The target is the bacterial small ribosomal subunit protein bS6.

Target sequence: MSREYEAVYIFDSALEDAAIADKIEKHHGLLGLAEPATLDHWGRRQLAYKIKNKEAGYYVVARFKAEGKALPEFERALKLDEGVIRYLISVHEHELGAPPMTEEQLAARRARDGDDDDDEE

Starting minibinder sequence: SLYSETELRIMGMYYLTLMVLFGRPMPPMPREVREYLRRTLRRYLPEIRVGDEEMRRLREVARRLEQ

A model of the two together, with the target as the first chain:
């Protein structure tokens, strides 16, 4: 019944940190979480193009365990919140937690570039 | 395999975020990551929730990965 999810939220970068935290708490309240979500703040990023007249967003990655039946109302709330520019919610089916890769670790892997892989296809 | 399942999940989410949410063109990525994304989207596309514009981009990404 309950499943693990991973979500990315892009908030209006003009919002203060406290307002972003309040929005996360409010929206996550619709999920009926038995345990607090894990939040990873990626911070401010430039958008590839203007979205709703905005050129930057504040990015948060969340992981939480919730019942799938809660997601439609949660998604609707995100859609209606003008402070949420974009979102992505996905099922997370990994069983054991190696720790999530941090932004620094991801940057290090990106430094290898796609062509660093010497292996044949 | 070059990457753990956790690494593939994190890298996959990162590339999806760039293409779908940031609107960037599909970058070069390691074959193992590309295959992971292809399998994941085949199985879980109906369970990914994004806005309408992002859904169109997500479907295009999935289509490109099948090539």
């Amino acid at each position: 019944m309950s499943r693990e999810y991973e979500a990315v939220y892009i908030f209006d970068s003009a919002l203060e940190d406290a307002a972003i935290a309040d929005k996360i708490e409010k929206h996550h309240g619709l999920l009926g979480l038995a345990e607090p979500a894990t939040l990873d703040h990626w911070g401010r990023r430039q958008l590839a193009y203007k979205i709703k007249n905005k050129e930057a967003g504040y990015y948060v990655v969340a992981r939480f365990k919730a019942e799938g039946k809660a997601l439609p109302e949660f998604e609707r709330a995100l859609k209606l919140d003008e402070g949420v520019i974009r979102y992505l919610i996905s099922v997370h089916e990994h069983e054991l937690g190696a720790p999530p890769m941090t932004e620094e670790q991801l940057a290090a892997r990106r430094a290898r570039d796609g062509d660093d892989d010497d292996d044949e296809e | 395999s070059l990457y753990s399942e956790t690494e593939l999940r994190i890298m996959g989410m990162y590339y999806l975020t760039l293409m779908v949410l940031f609107g960037r063109p599909m970058p070069p990525m390691p074959r193992e990551v590309r295959e992971y994304l292809r399998r994941t989207l085949r199985r879980y596309l109906p369970e990914i929730r994004v806005g309408d514009e992002e859904m169109r981009r997500l479907r295009e990404v999935a289509r490109r990965l099948e090539q």

All structures and binding outcomes here are computational predictions, and none has been measured.

## Round 1: Tyr14Phe and Arg49Lys

Q: What do two conservative binder substitutions, Tyr14Phe and Arg49Lys, do together?

A: They give a predicted loss, so the starting design remains the parent sequence. In it, Tyr14 on helix 1 rests against target Trp42, while loop residue Arg49 touches target Leu71, forms a salt bridge with Glu75 and pairs backbones with Ile89. The variant cannot be placed reliably, and the two effects cannot be separated.

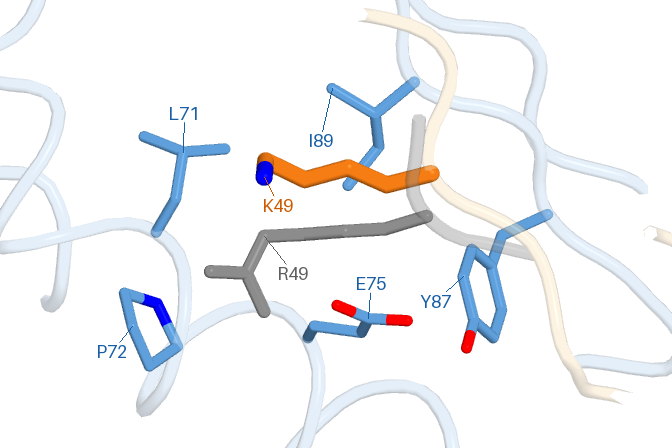
Arg49Lys, with the old side chain gray, the new one orange, and target residues including Leu71, Glu75 and Ile89 blue. Dashes in these pictures mark polar contacts in a single prediction; some don't hold up in repeat predictions, and the text doesn't count them.

## Round 2: Thr40Phe

Q: How does Thr40Phe, on the binder's helix 2, fare?

A: It brings a predicted gain and joins the parent sequence. Thr40 has no stable target contact, whereas the larger phenylalanine just reaches target Ser90, and the binder repositions. So light a contact hardly explains the gain alone.

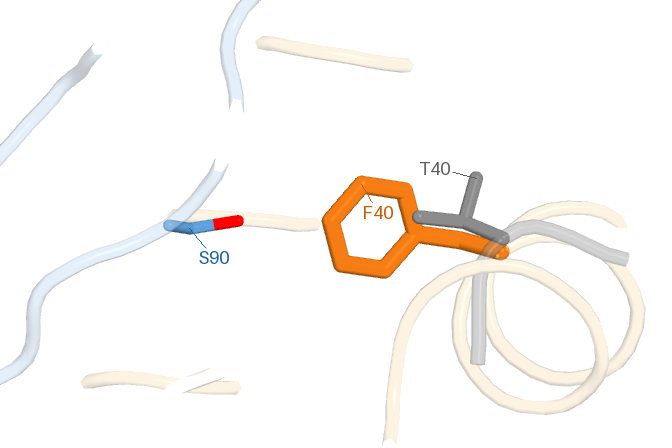
Thr40Phe beside target Ser90.

## Round 3: Phe22Glu

Q: What happens when Phe22Glu trades a ring for an acid on helix 1?

A: The predicted gain is large, and Glu22 is carried forward. Phe22 lies against target Ile10, Arg45 and Tyr59, with a backbone hydrogen bond to Ala48. In a shifted pose, Glu22 meets target Leu47 and hydrogen-bonds to Tyr59. A carboxylate plausibly suits both the tyrosine hydroxyl and the positive charge of nearby Arg45.

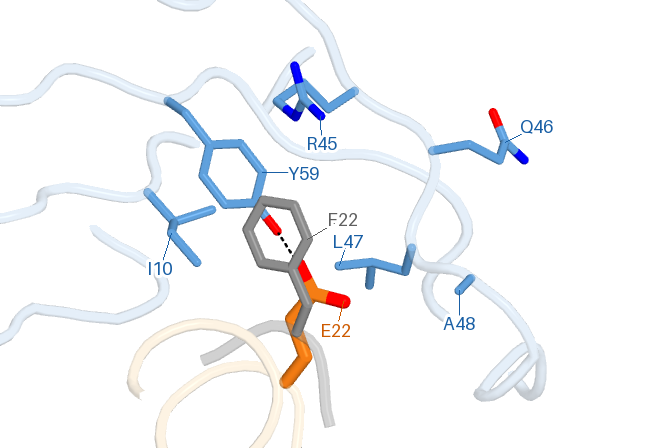
Phe22Glu among target Ile10, Arg45, Leu47, Ala48 and Tyr59.

## Round 4: Thr17Met and Ile48Trp

Q: What comes of enlarging two binder side chains with Thr17Met and Ile48Trp?

A: A large predicted loss follows, and neither is kept. In the parent sequence, Thr17 on helix 1 contacts target Tyr59, and Ile48 in the loop sits against target Leu88 and Ser90. No dependable pose emerges for the variant. Crowding is a possible cause at either site.

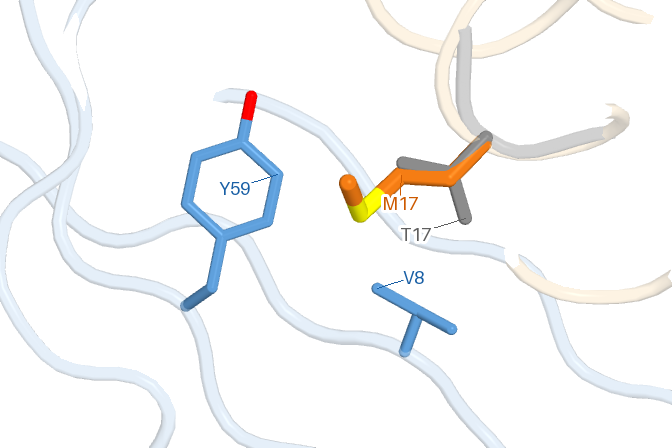
Thr17Met, overlaid on the parent's pose, near target Val8 and Tyr59.

## Round 5: Arg39Val and Val50Leu

Q: How does the binder respond to Arg39Val on helix 2 and Val50Leu in the following loop?

A: It suffers a large predicted loss, leaving the parent sequence unchanged. Arg39 grazes target Leu96 and Ala98, contacts that the shorter valine lacks. Leu50 still touches target Leu88, but the pose moves and Val50's backbone hydrogen bond to target Tyr87 disappears. Either substitution could be responsible.

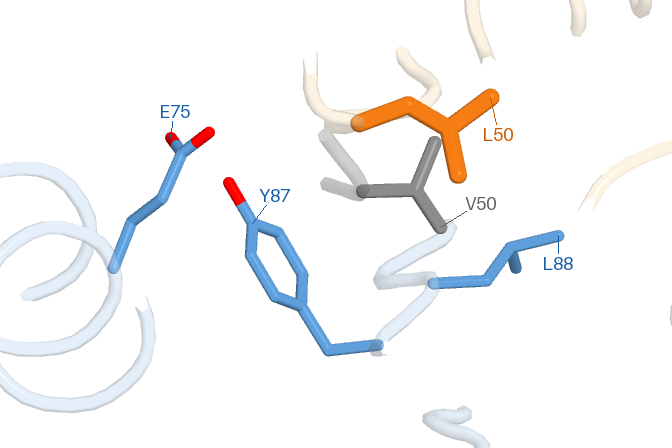
Val50Leu with target Glu75, Tyr87 and Leu88.

## Round 6: Glu47Ile

Q: What is the effect of removing a helix 2 charge with Glu47Ile?

A: Predicted binding is about the same, and Glu47 stays. Isoleucine gives up the salt bridge to target Arg3 but keeps the contact with Val91. Elsewhere, binder Arg39 and Phe40 settle against target Leu96 and Glu93, respectively, while binder Ile48 leaves target Leu88. These changes may roughly cancel.

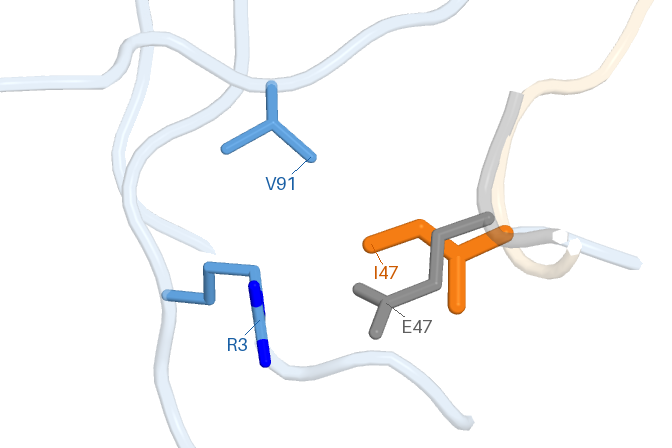
Glu47Ile next to target Arg3 and Val91.

## Round 7: Glu22Pro

Q: What does Glu22Pro do on the binder's helix 1?

A: It causes a large predicted loss and is dropped. Proline cannot make glutamate's hydrogen bond to target Tyr59 and only brushes Tyr49 and Arg86. The binder shifts, taking its Leu21 off target Val8, Ile10 and Tyr87. New contacts, including a salt bridge from binder Asp52 to target Lys79, apparently cannot compensate.

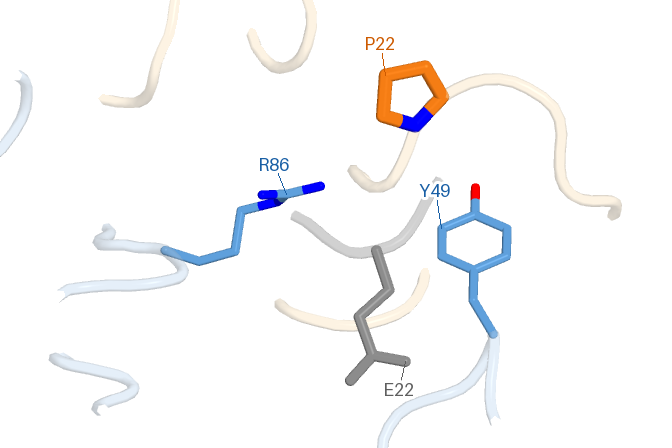
Glu22Pro near target Tyr49 and Arg86, with the parent binder overlaid on the new pose.

## Round 8: Val50Phe

Q: What if Val50Phe puts an aromatic ring in the binder's loop?

A: The result is a large predicted loss, so Val50 remains. Valine fits against target Leu88 while its backbone bonds to Tyr87. The variant has no reliable placement, perhaps because a ring is too bulky where the chains approach so closely.

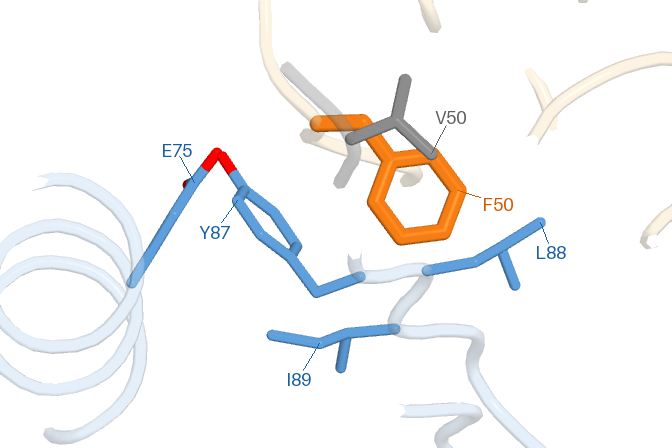
Val50Phe, overlaid on the parent's pose, with target Glu75, Tyr87, Leu88 and Ile89.

## Round 9: Arg49Lys

Q: How does the binder's Arg49Lys behave on its own?

A: It registers a predicted loss and is not kept. Lysine preserves the backbone bond to target Ile89 and still touches Glu75, but loses the salt bridge there and the contacts with Leu71 and Pro72. Binder Glu53 gains a salt bridge to target Arg86, seemingly too little to offset this. Keeping the charge does not guarantee keeping the fit.

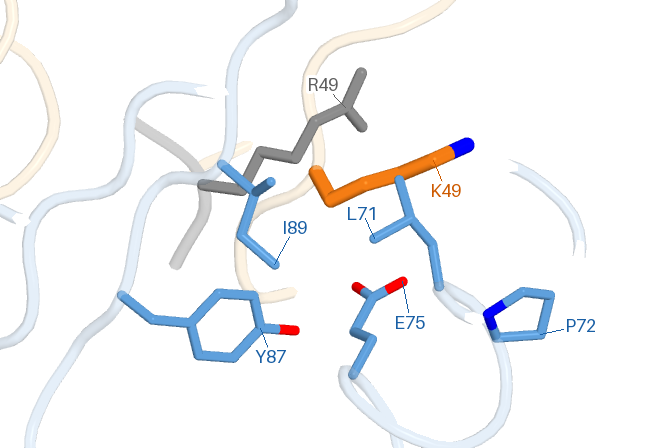
Arg49Lys facing target Leu71, Pro72, Glu75 and Ile89.

## Round 10: Glu22Gln and Arg43Phe

Q: Where do Glu22Gln on helix 1 and Arg43Phe on helix 2 take the binder?

A: They lead to a large predicted loss, and the parent sequence stands. Gln22 still hydrogen-bonds to target Tyr59. Phe43 leans on target Leu96, where Arg43 only skims Glu93 and Leu96. The contacts do not explain the drop; the missing charge at either position might.

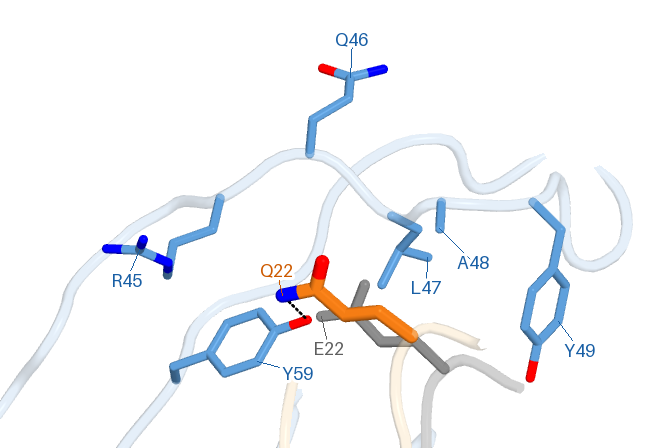
Glu22Gln among target Arg45, Leu47, Tyr49 and Tyr59.

## Round 11: Val50Arg

Q: What does a long, charged side chain do in the binder's loop, as in Val50Arg?

A: It produces a large predicted loss and is set aside. Valine's contacts with target Tyr87 and Leu88 give way to an uncertain pose. Every larger residue tried here appears in a losing variant, which suggests limited room, although leucine is not tested alone.

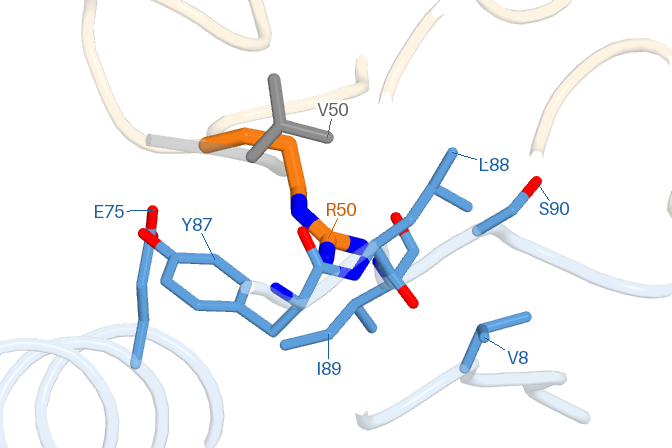
Val50Arg, overlaid on the parent's pose, near target Glu75, Tyr87, Leu88 and Ile89.

## Round 12: Leu21Tyr

Q: How does Leu21Tyr, on the binder's helix 1, turn out?

A: The predicted loss is large, so leucine is retained. Leu21 nestles among target Val8, Ile10, Arg86, Tyr87 and Leu88, with a backbone hydrogen bond to Arg86. The tyrosine variant finds no convincing pose. Its bigger, polar-tipped ring probably fits poorly in this largely hydrophobic patch.

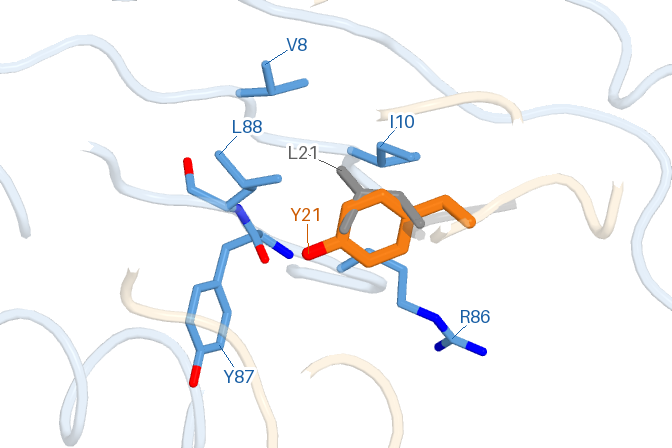
Leu21Tyr, overlaid on the parent's pose, among target Val8, Ile10, Arg86, Tyr87 and Leu88.

## Round 13: Ile10Arg and Phe40Tyr

Q: What follows from pairing Ile10Arg on helix 1 with Phe40Tyr on helix 2?

A: The pair yields a predicted gain, and both enter the parent sequence. Binder position 10 has no lasting target contact before or after. Phe40 lightly touches target Ser90 and Val91, whereas Tyr40 hydrogen-bonds to the Val91 backbone and rests on Leu96. Binder Arg9 and Arg39 gain bonds to the target backbone at Glu93 and Leu96, though Arg9 loses its salt bridge to target Glu6. The added hydroxyl is an appealing explanation, but neither substitution is tested alone.

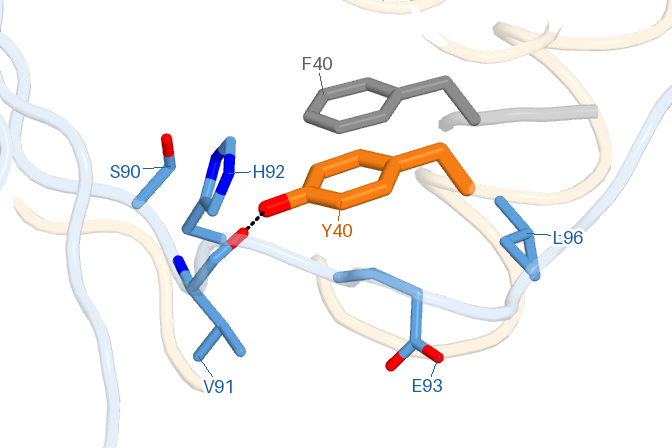
Phe40Tyr alongside target Ser90, Val91, Glu93 and Leu96.

## Round 14: Glu22Lys

Q: What happens when Glu22Lys reverses a charge on helix 1?

A: There is a large predicted loss, and Glu22 keeps its place. Lysine still touches target Tyr59 but lacks the hydrogen bond. The pose changes, and binder Arg39 loses its bond to the backbone of target Ala98. With phenylalanine, proline and the glutamine-containing variant also trailing glutamate, this site appears to prefer a negatively charged hydrogen-bond acceptor.

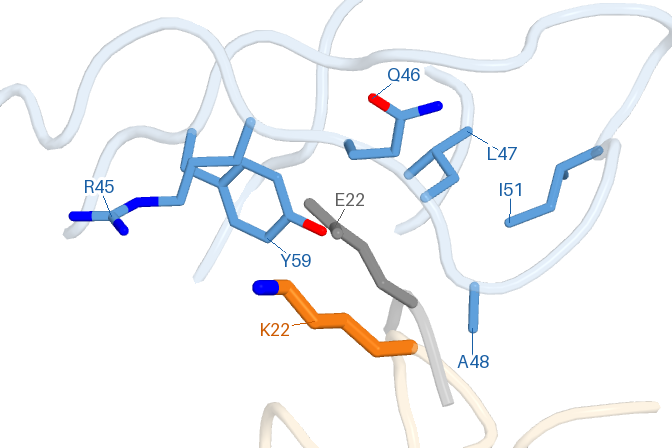
Glu22Lys near target Arg45, Leu47 and Tyr59.

## Round 15: Arg43Lys

Q: How does Arg43Lys, an exchange of basic residues on helix 2, compare?

A: Predicted binding is essentially unchanged, and the parent sequence keeps Arg43. Arginine makes only glancing contact with target Leu96, while lysine forms a salt bridge with target Glu93. Such a bridge may add little if water competes for both charges.

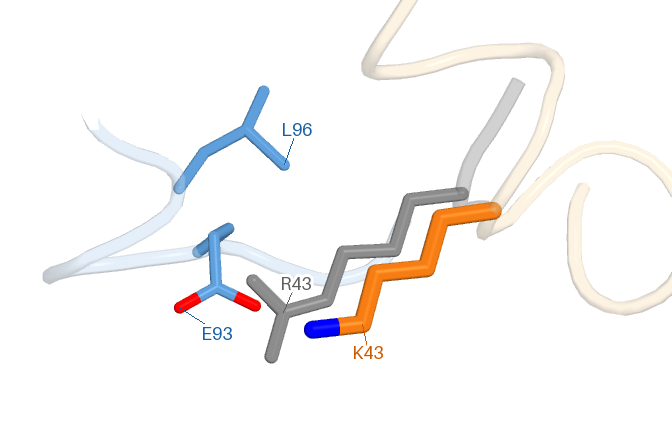
Arg43Lys with target Glu93 and Leu96.

## Round 16: Arg49Met

Q: What does the uncharged Arg49Met do in the binder's loop?

A: The prediction comes out roughly level, so Arg49 stays. Methionine loses the salt bridge to target Glu75 and the contact with Pro72, but still lies against Leu71, Glu75 and Ile89 and keeps the backbone bond. Since lysine loses Leu71 and fares worse in round 9, packing may matter more here than charge.

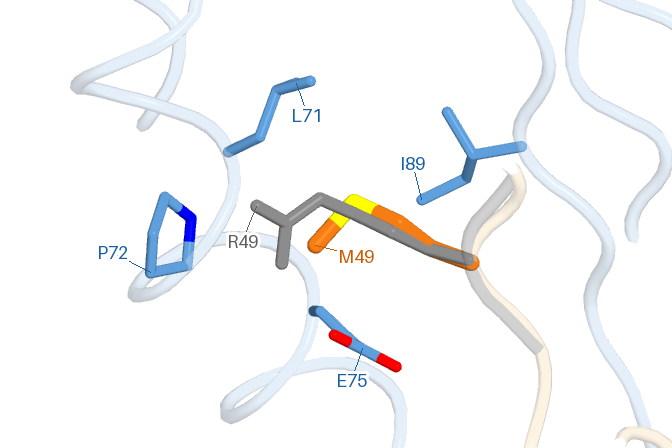
Arg49Met facing target Leu71, Pro72, Glu75 and Ile89.

## The resulting design

The best design is the one from round 13, a large predicted gain over the start. It carries Ile10Arg, Phe22Glu and Thr40Tyr.

Final sequence: SLYSETELRRMGMYYLTLMVLEGRPMPPMPREVREYLRRYLRRYLPEIRVGDEEMRRLREVARRLEQ

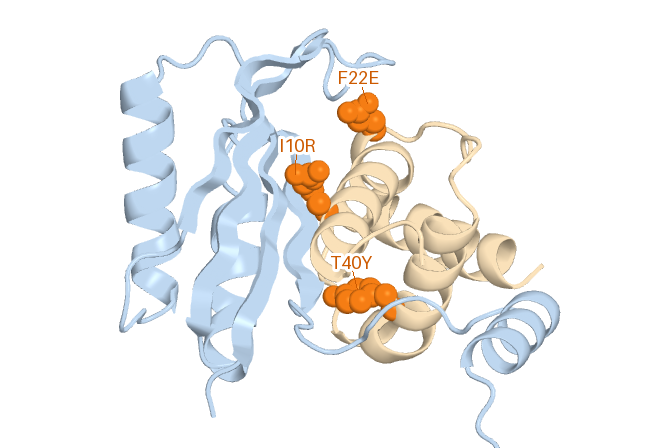
The final complex, with the target pale blue, the binder pale orange and the side chains that differ from the start as orange spheres.

## What bS6 wants from a binder

On helix 1, the predictions favor a hydrophobic center with an acid beside it. Binder Met13 and Leu21 cover the patch around target Val8 and Leu88, while binder Glu22 hydrogen-bonds to target Tyr59. Binder Arg9 and Tyr14 add contacts with target His92 and Trp42, though neither they nor Met13 are varied alone.

In the loop after helix 2, the predictions favor close backbone contact with target Tyr87 and Ile89. That goes with a compact valine at binder position 50 and a long side chain at 49, arginine or methionine, that reaches target Leu71.

On helix 2, they favor an aromatic residue at position 40, with tyrosine bonding to the backbone of target Val91 in the best design. Salt bridges from binder positions 43 and 47 appear optional.

The choices to avoid, by these predictions, are tyrosine at binder position 21, lysine at 49, bulky residues at 50, and phenylalanine, proline or lysine in place of Glu22.